Q: How does a binder grip a surface where greasy side chains lie beside charged ones that are costly to pull from water? The target is the UPF0102 protein DCZ84_01225 from the Parcubacteria group, and the binder is a nanobody.

Target sequence: MSDTKKQKIGALGEEHVATELIRRGHKIVDRNYCKPWGELDIVSMHENCIHFIEVKTVTRVTSSPHDYEAFENIHPWKRKRLGRIVRTYLLDKRIGDSIDWQIDAVSVTLDPDGGLLAMDFLEDIIL

Starting nanobody: QVQLVESGGGLVQAGDSLRLSCAASGRTFSLYRMGWFRQAPGKERERVASISRGGGKTDYADSVKGRFTISRDNAKRTLYLQMNTLKPEDTAVYYCAAGFAFEVLYWGQGTQVTVSS

The two are predicted to dock like this:
């Protein structure tokens, strides 16, 4: 799978997540926030809480057993980078301490045509 | 740099209540998720409760749900654990912890809680 096709699949997965977040009452406040030391896929606000949403998108694999949980893909160095970029975001946007935040991981499974097969949320995966 | 100092531990009887406090010093207390951990002799340290930086989200170990309440006062830079209906199984050293994202960054020295039957 070419890098461009992987980028398109990832972007489509993020669009599905953003749509579902809006349906759940979230306000999308940032997309693809990027600094040299890390990036954030989706940032949303819901019930006075900032959600930093990490999206992993896979296409369906017909011979695959049950997919391993998307949360298990957060390697220790990725966790460190994610913590750093979240801290950057909170300072950059001057988010006050009365506003809570959490990190969520979302696994998106698409069919070969980009149709949504599954979406699994693992909410509040910090401390 | 944050320094954490626990207080309020002691010897009590089963069914009693205790309130633990954790005083924090240093800057930026309000940036951290806070938690209480405990360690009984010969066992691994386990998370008891955690609370988000603004206090709006709490989480508890199954063994203490309904009996323990975590809270924080960011103006006083203090974390609390109200422990009701104590059981001998709650006997442990209790540690205050401050974390960010996936890591505990600072630990207190601990306070002993002993619950006799």
């Amino acid at each position: 799978m070419s890098d461009t096709k992987k980028q398109k699949i990832g972007a489509l997965g993020e669009e599905h997540v953003a749509t579902e977040l809006i349906r759940r009452g979230h306000k999308i406040v940032d997309r693809n926030y990027c600094k040299p030391w890390g990036e954030l896929d989706i940032v949303s606000m819901h019930e006075n809480c900032i959600h930093f949403i990490e999206v992993k998108t896979v296409t369906r694999v017909t011979s695959s057993p049950h997919d391993y949980e998307a949360f298990e893909n957060i390697h220790p160095w990725k966790r460190k980078r994610l913590g750093r970029i979240v801290r950057t975001y909170l300072l950059d946007k001057r988010i006050g301490d009365s506003i809570d935040w959490q990190i969520d991981a979302v696994s998106v499974t698409l069919d070969p045509d980009g149709g949504l097969l599954a979406m699994d949320f693992l909410e509040d995966i910090i401390l | 740099q944050v320094q954490l100092v626990e207080s309020g531990g002691g010897l009590v009887q089963a069914g009693d209540s205790l309130r633990l406090s954790c005083a924090a010093s240093g800057r930026t207390f309000s940036l951290y998720r806070m938690g209480w951990f405990r360690q009984a002799p010969g066992k691994e340290r386990e998370r008891v409760a955690s609370i988000s930086r603004g206090g709006g989200k709490t989480d508890y170990a199954d063994s203490v749900k309904g009996r323990f309440t975590i809270s924080r006062d960011n103006a006083k830079r203090t974390l609390y654990l109200q422990m009701n209906t104590l059981k001998p199984e709650d006997t442990a050293v209790y540690y205050c912890a401050a974390g960010f994202a996936f890591e505990v960054l600072y630990w207190g020295q601990g306070t002993q809680v002993t619950v006799s039957s």

A: The starting design lays CDR2 against the target's strand around D100, and rests two CDR3 phenylalanines between that strand and a helix. All structures and binding effects here are computed by a model, not measured in a laboratory. Numbering runs sequentially along each chain, without an antibody scheme, and mutations always refer to the binder.

Q: The first mutant combines R53Q and G56Y in CDR2. R53 hydrogen-bonds to the backbone of target G96 and I99 and lies against W101, while G56 makes a backbone bond to target D100. What happens?

A: Predicted affinity rises, and both mutations carry forward. Q53 keeps only the contact with target W101, Y56 rests on target D100, and framework N74 gains a bond to target D97's backbone. The added ring surface may help, though neither mutation is tested alone.

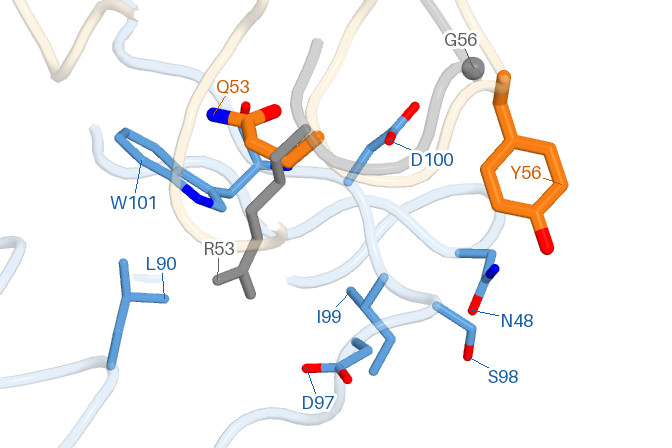
R53Q and G56Y near target D100 and W101, with old side chains gray, new ones orange and target residues blue. Each close-up shows one of several predicted models, with close polar atoms joined by dashes; some don't hold up in repeat predictions, and the text doesn't count them.

Q: What about Y56G with K57R? Y56 covers target D100, and K57 now forms a salt bridge with target D124.

A: The predicted effect is negative, and the model finds no reliable binding position. Arginine keeps the charge, so losing the ring is a plausible cause, but its larger tip could also fit poorly.

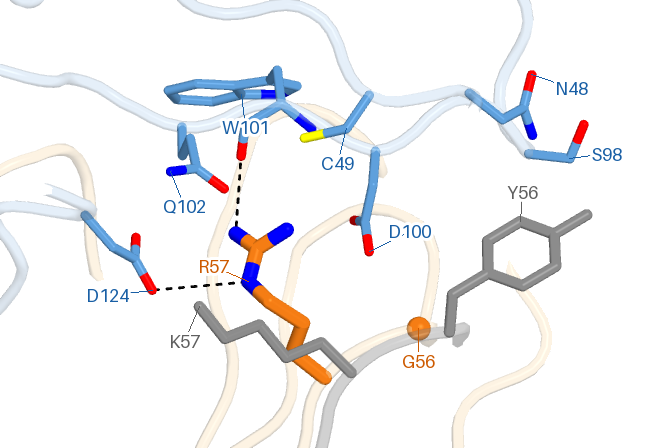
Y56G and K57R near target D100, Q102 and D124.

Q: S52 and the backbone of G54 both hydrogen-bond to target D100. How do S52A and G54D fare?

A: Predicted affinity falls sharply, and placement is uncertain. Alanine removes a hydroxyl, while the new aspartate probably meets repulsion from the target's acidic D97 and D100.

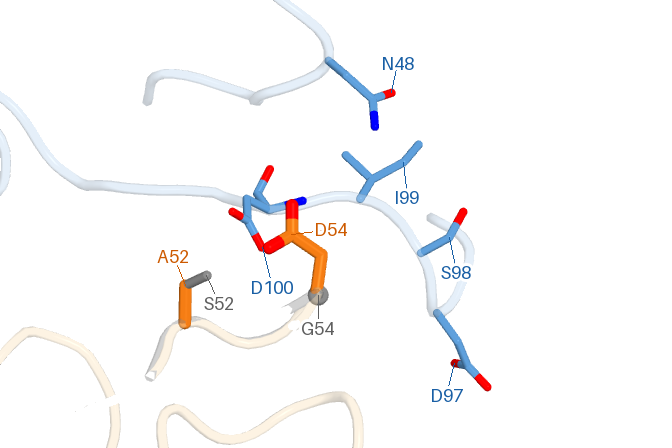
S52A and G54D, overlaid on the earlier pose, near target D97 and D100.

Q: In CDR3, F100 touches target G83, R87, L90 and W101, and F102 touches target R79, L82, I103, I125 and L127. What do F100Y and F102V do?

A: They are expected to hurt badly, leaving no dependable pose. A hydroxyl may be unwelcome in the first oily patch, or valine too small for the second.

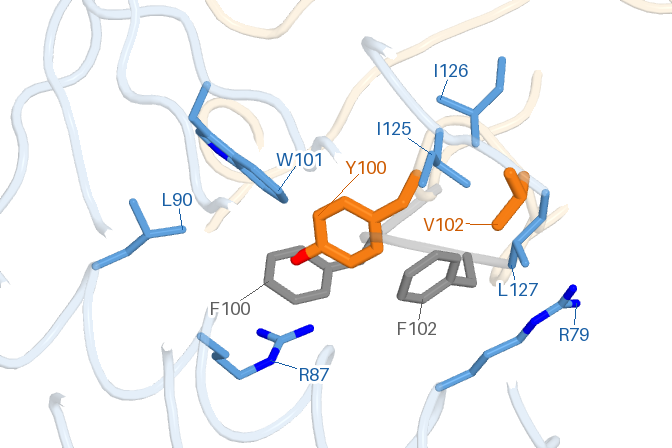
F100Y and F102V, overlaid on the earlier pose, near target L90, W101 and I125.

Q: And S52W alone, replacing the serine that bonds to target D100?

A: Predicted affinity rises greatly, making this the best design so far. W52 lies against target D100 and D124 and hydrogen-bonds to target Q102. Binder Q53 gains a bond to target W101's backbone, and Y56 a backbone bond to target D100. The large side chain seems to fill spare room and settle the loop along the strand.

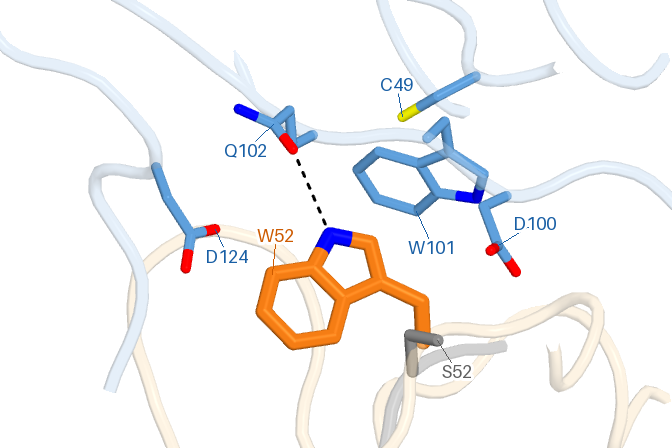
S52W beside target D100, Q102 and D124.

Q: Next is G55S with F102Y. G55's backbone bonds to target D100, and F102 sits among target R79, L82, I103 and I125.

A: The predicted effect is strongly negative. S55 adds a bond to target D100, and Y102 trades target I125 for packing and a backbone bond with L127. However, binder W52, Q53 and Y56 each lose a hydrogen bond. Either the turn may need glycine's flexibility or the hydrophobic patch may resist a hydroxyl.

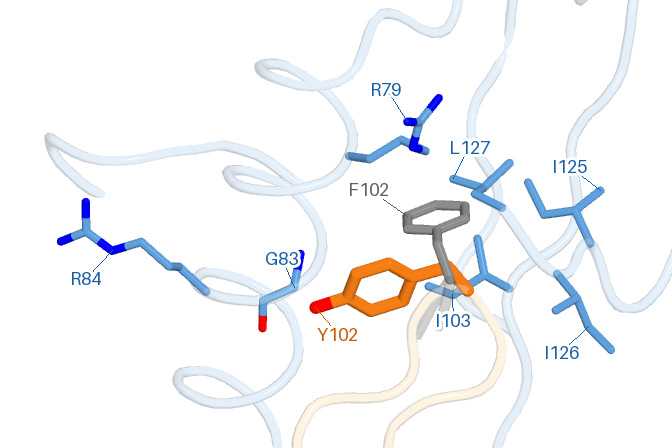
F102Y near target R79, I103 and L127.

Q: What about K57F with F102Q? K57 touches target C49 and bonds to target D100 and Q102, while F102 occupies that same patch.

A: Predicted affinity falls. F57 touches target E47 and C49 and keeps the backbone bond to D100, but loses the bond to target Q102. The new glutamine leaves the patch for target D124. Vacating that greasy surface probably costs more than a new salt bridge, from binder E103 to target R79, repays.

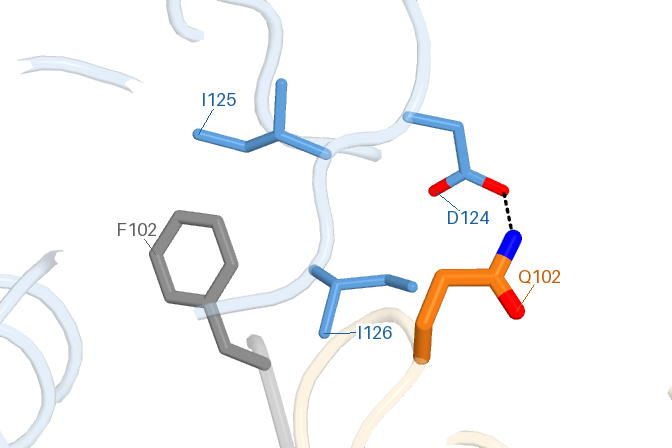
F102Q near target D124, I125 and I126, with the old binder overlaid on the new pose.

Q: R33 in CDR1 forms a salt bridge with target D124 and leans on target I126. What does R33V do?

A: It is expected to hurt a great deal. V33 makes no lasting target contact, and binder W52 and Q53 lose their bonds to target Q102 and W101. Since this mutation stands alone, arginine's charge and reach appear important, perhaps also for holding CDR2 in place.

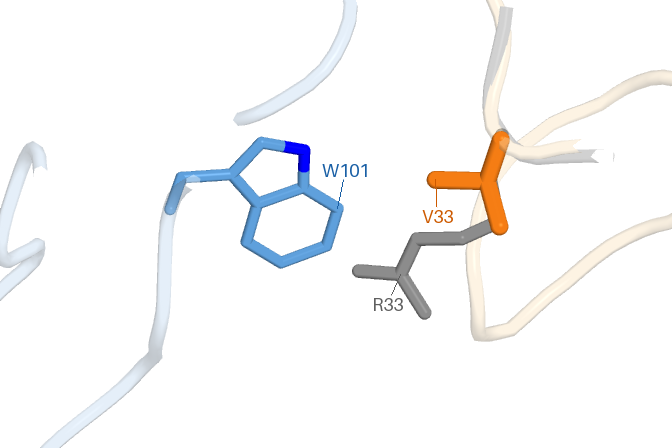
R33V near target W101, with the old binder overlaid on the new pose.

Q: G54 and G55 each make a backbone bond to target D100. How about G54S with G55L?

A: Predicted affinity falls steeply, and the model cannot place the binder with confidence. Two added side chains, one bulky, may crowd the turn or restrict its shape.

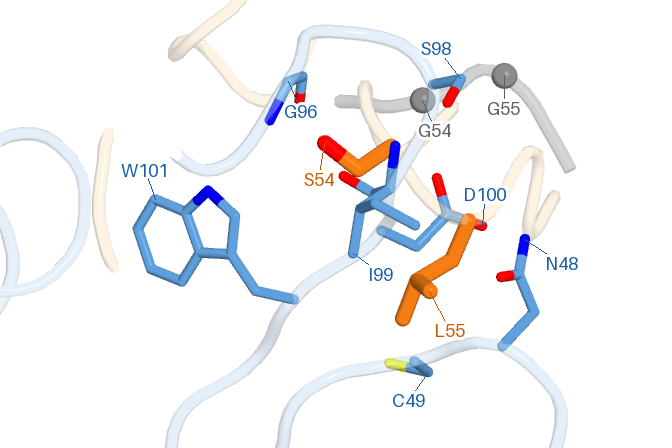
G54S and G55L, overlaid on the earlier pose, near target S98, I99 and D100.

Q: W52 touches target D100 and D124 and bonds to target Q102. What happens with W52L?

A: Predicted affinity is about unchanged, and tryptophan stays. L52 retains only the contact with target D100. This suggests that nonpolar bulk there matters more than the indole's hydrogen bond.

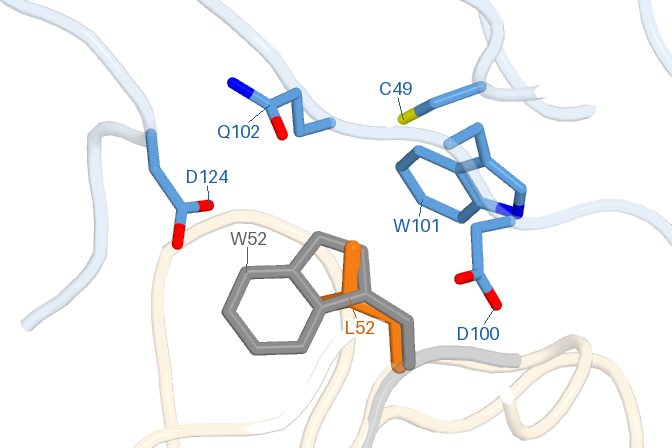
W52L beside target D100, Q102 and D124.

Q: And L31P in CDR1, where the leucine touches target L90?

A: The predicted effect is roughly neutral, and leucine is kept. P31 has no persistent target contact, so the touch on L90 seems to contribute little.

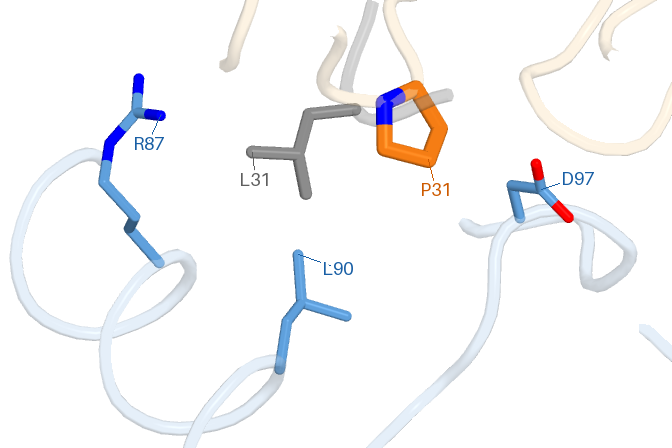
L31P near target R87, L90 and D97.

Q: Q53 lies on target W101 and bonds to its backbone. Y56 touches target S98 and D100, with a backbone bond to the latter. What do Q53R and Y56G do?

A: The predicted effect is large and negative, with no trustworthy pose. Restoring the starting residues suggests that the Q53 and Y56 pair still matters alongside W52, though their shares remain unknown.

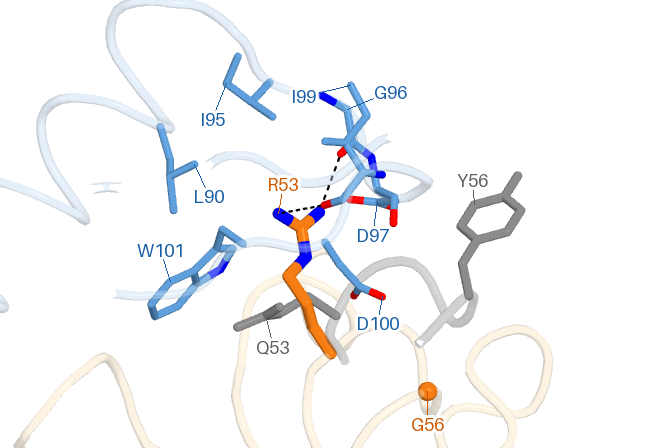
Q53R and Y56G near target I99, D100 and W101.

Q: How about G54S with K57N? Both old residues make backbone bonds to target D100, and K57 also reaches target C49 and Q102.

A: This pair is expected to hurt. S54 and N57 each add a bond to target D100, but the binder shifts. Position 57 loses target C49 and Q102, and G55 loses its backbone bond. Extra polar partners for the aspartate may be pulling the loop out of line.

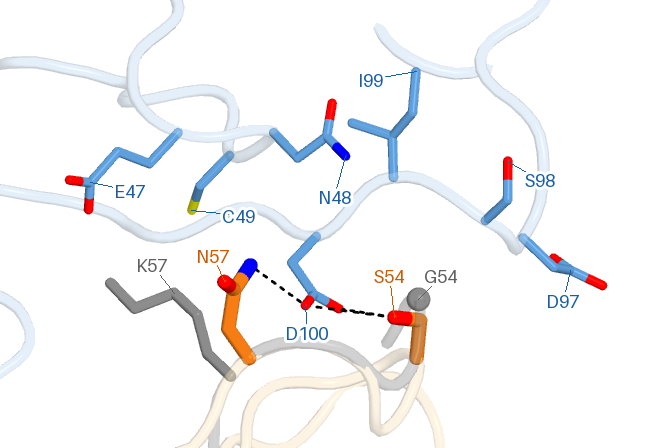
G54S and K57N near target C49, S98 and D100.

Q: What about G54A with G99R? G54 has its backbone bond to target D100, while G99 in CDR3 has no regular target contact.

A: Predicted affinity rises markedly, and both mutations join the best design so far. A54 keeps the backbone bond and touches target S98 and I99, while R99 lies against target I126. Binder Q53 gains a backbone bond to target D100, although W52 loses touch with target D124. A methyl group seems to fit the turn, and arginine's long chain covers a hydrophobic residue, but the credit cannot be divided.

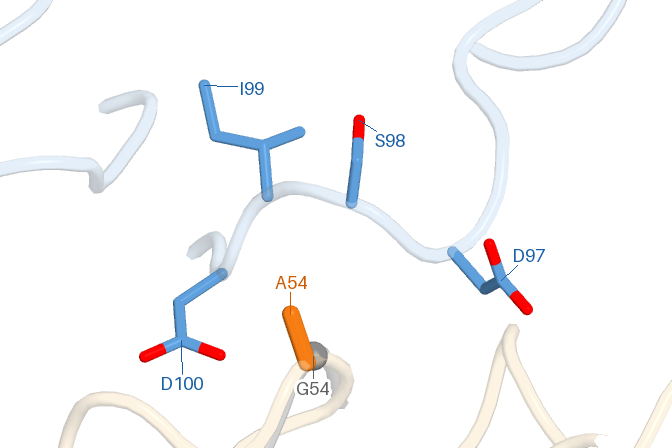
G54A beside target S98, I99 and D100.

Q: And G55T with F100L? G55's backbone bonds to target D100, and F100 touches target G83, R87, L90 and W101.

A: Predicted affinity falls a long way. T55 adds packing and a bond to target D100, while L100 no longer reaches target G83. Binder L31 and R33 gain bonds to target W101, but W52 and Q53 lose their bonds to target Q102 and W101. Branched threonine may distort the turn, or leucine may underfill the ring's space.

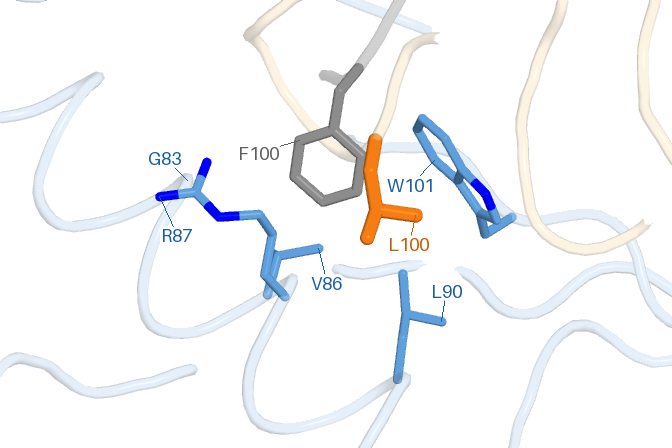
F100L near target G83, R87, L90 and W101.

Q: Which design is best overall?

A: The one carrying S52W, R53Q, G54A, G56Y and G99R. Its predicted affinity is far above the start's, and its interface is modelled with confidence.

Final nanobody: QVQLVESGGGLVQAGDSLRLSCAASGRTFSLYRMGWFRQAPGKERERVASIWQAGYKTDYADSVKGRFTISRDNAKRTLYLQMNTLKPEDTAVYYCAARFAFEVLYWGQGTQVTVSS

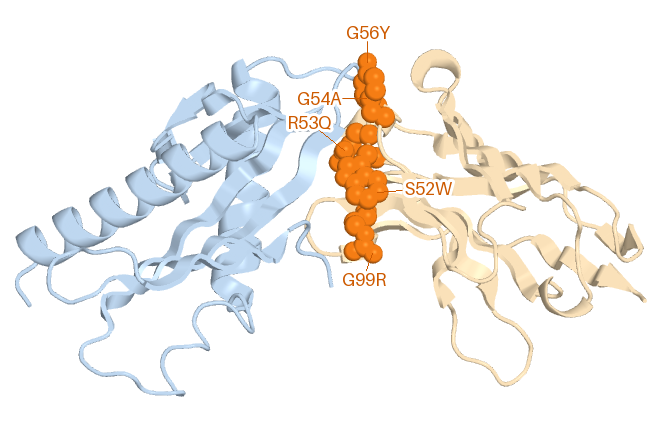
The whole final complex, with the target pale blue, the binder pale orange and side chains that differ from the start as orange spheres.

Q: What does this target want from a binder?

A: The predictions favor a CDR2 whose backbone, from positions 53 to 57, hydrogen-bonds to target D100. Position 52 suits a large nonpolar side chain, tryptophan or leucine, and position 33 suits an arginine that reaches target D124. Binder position 31 appears tolerant.

Other preferences come from paired mutations and are less certain. On the binder, they favor Q53 with Y56, A54 with R99, glycine at 55 and lysine at 57. They also favor phenylalanine at 100, against target L90 and W101, and at 102, against target L82, I103 and I125.

The predictions argue against shortening R33, putting acidic or polar side chains at 54, enlarging G55, and making either phenylalanine smaller or more polar. Extra side-chain bonds to target D100 are a poor goal, since each mutant that adds them is predicted to bind more weakly.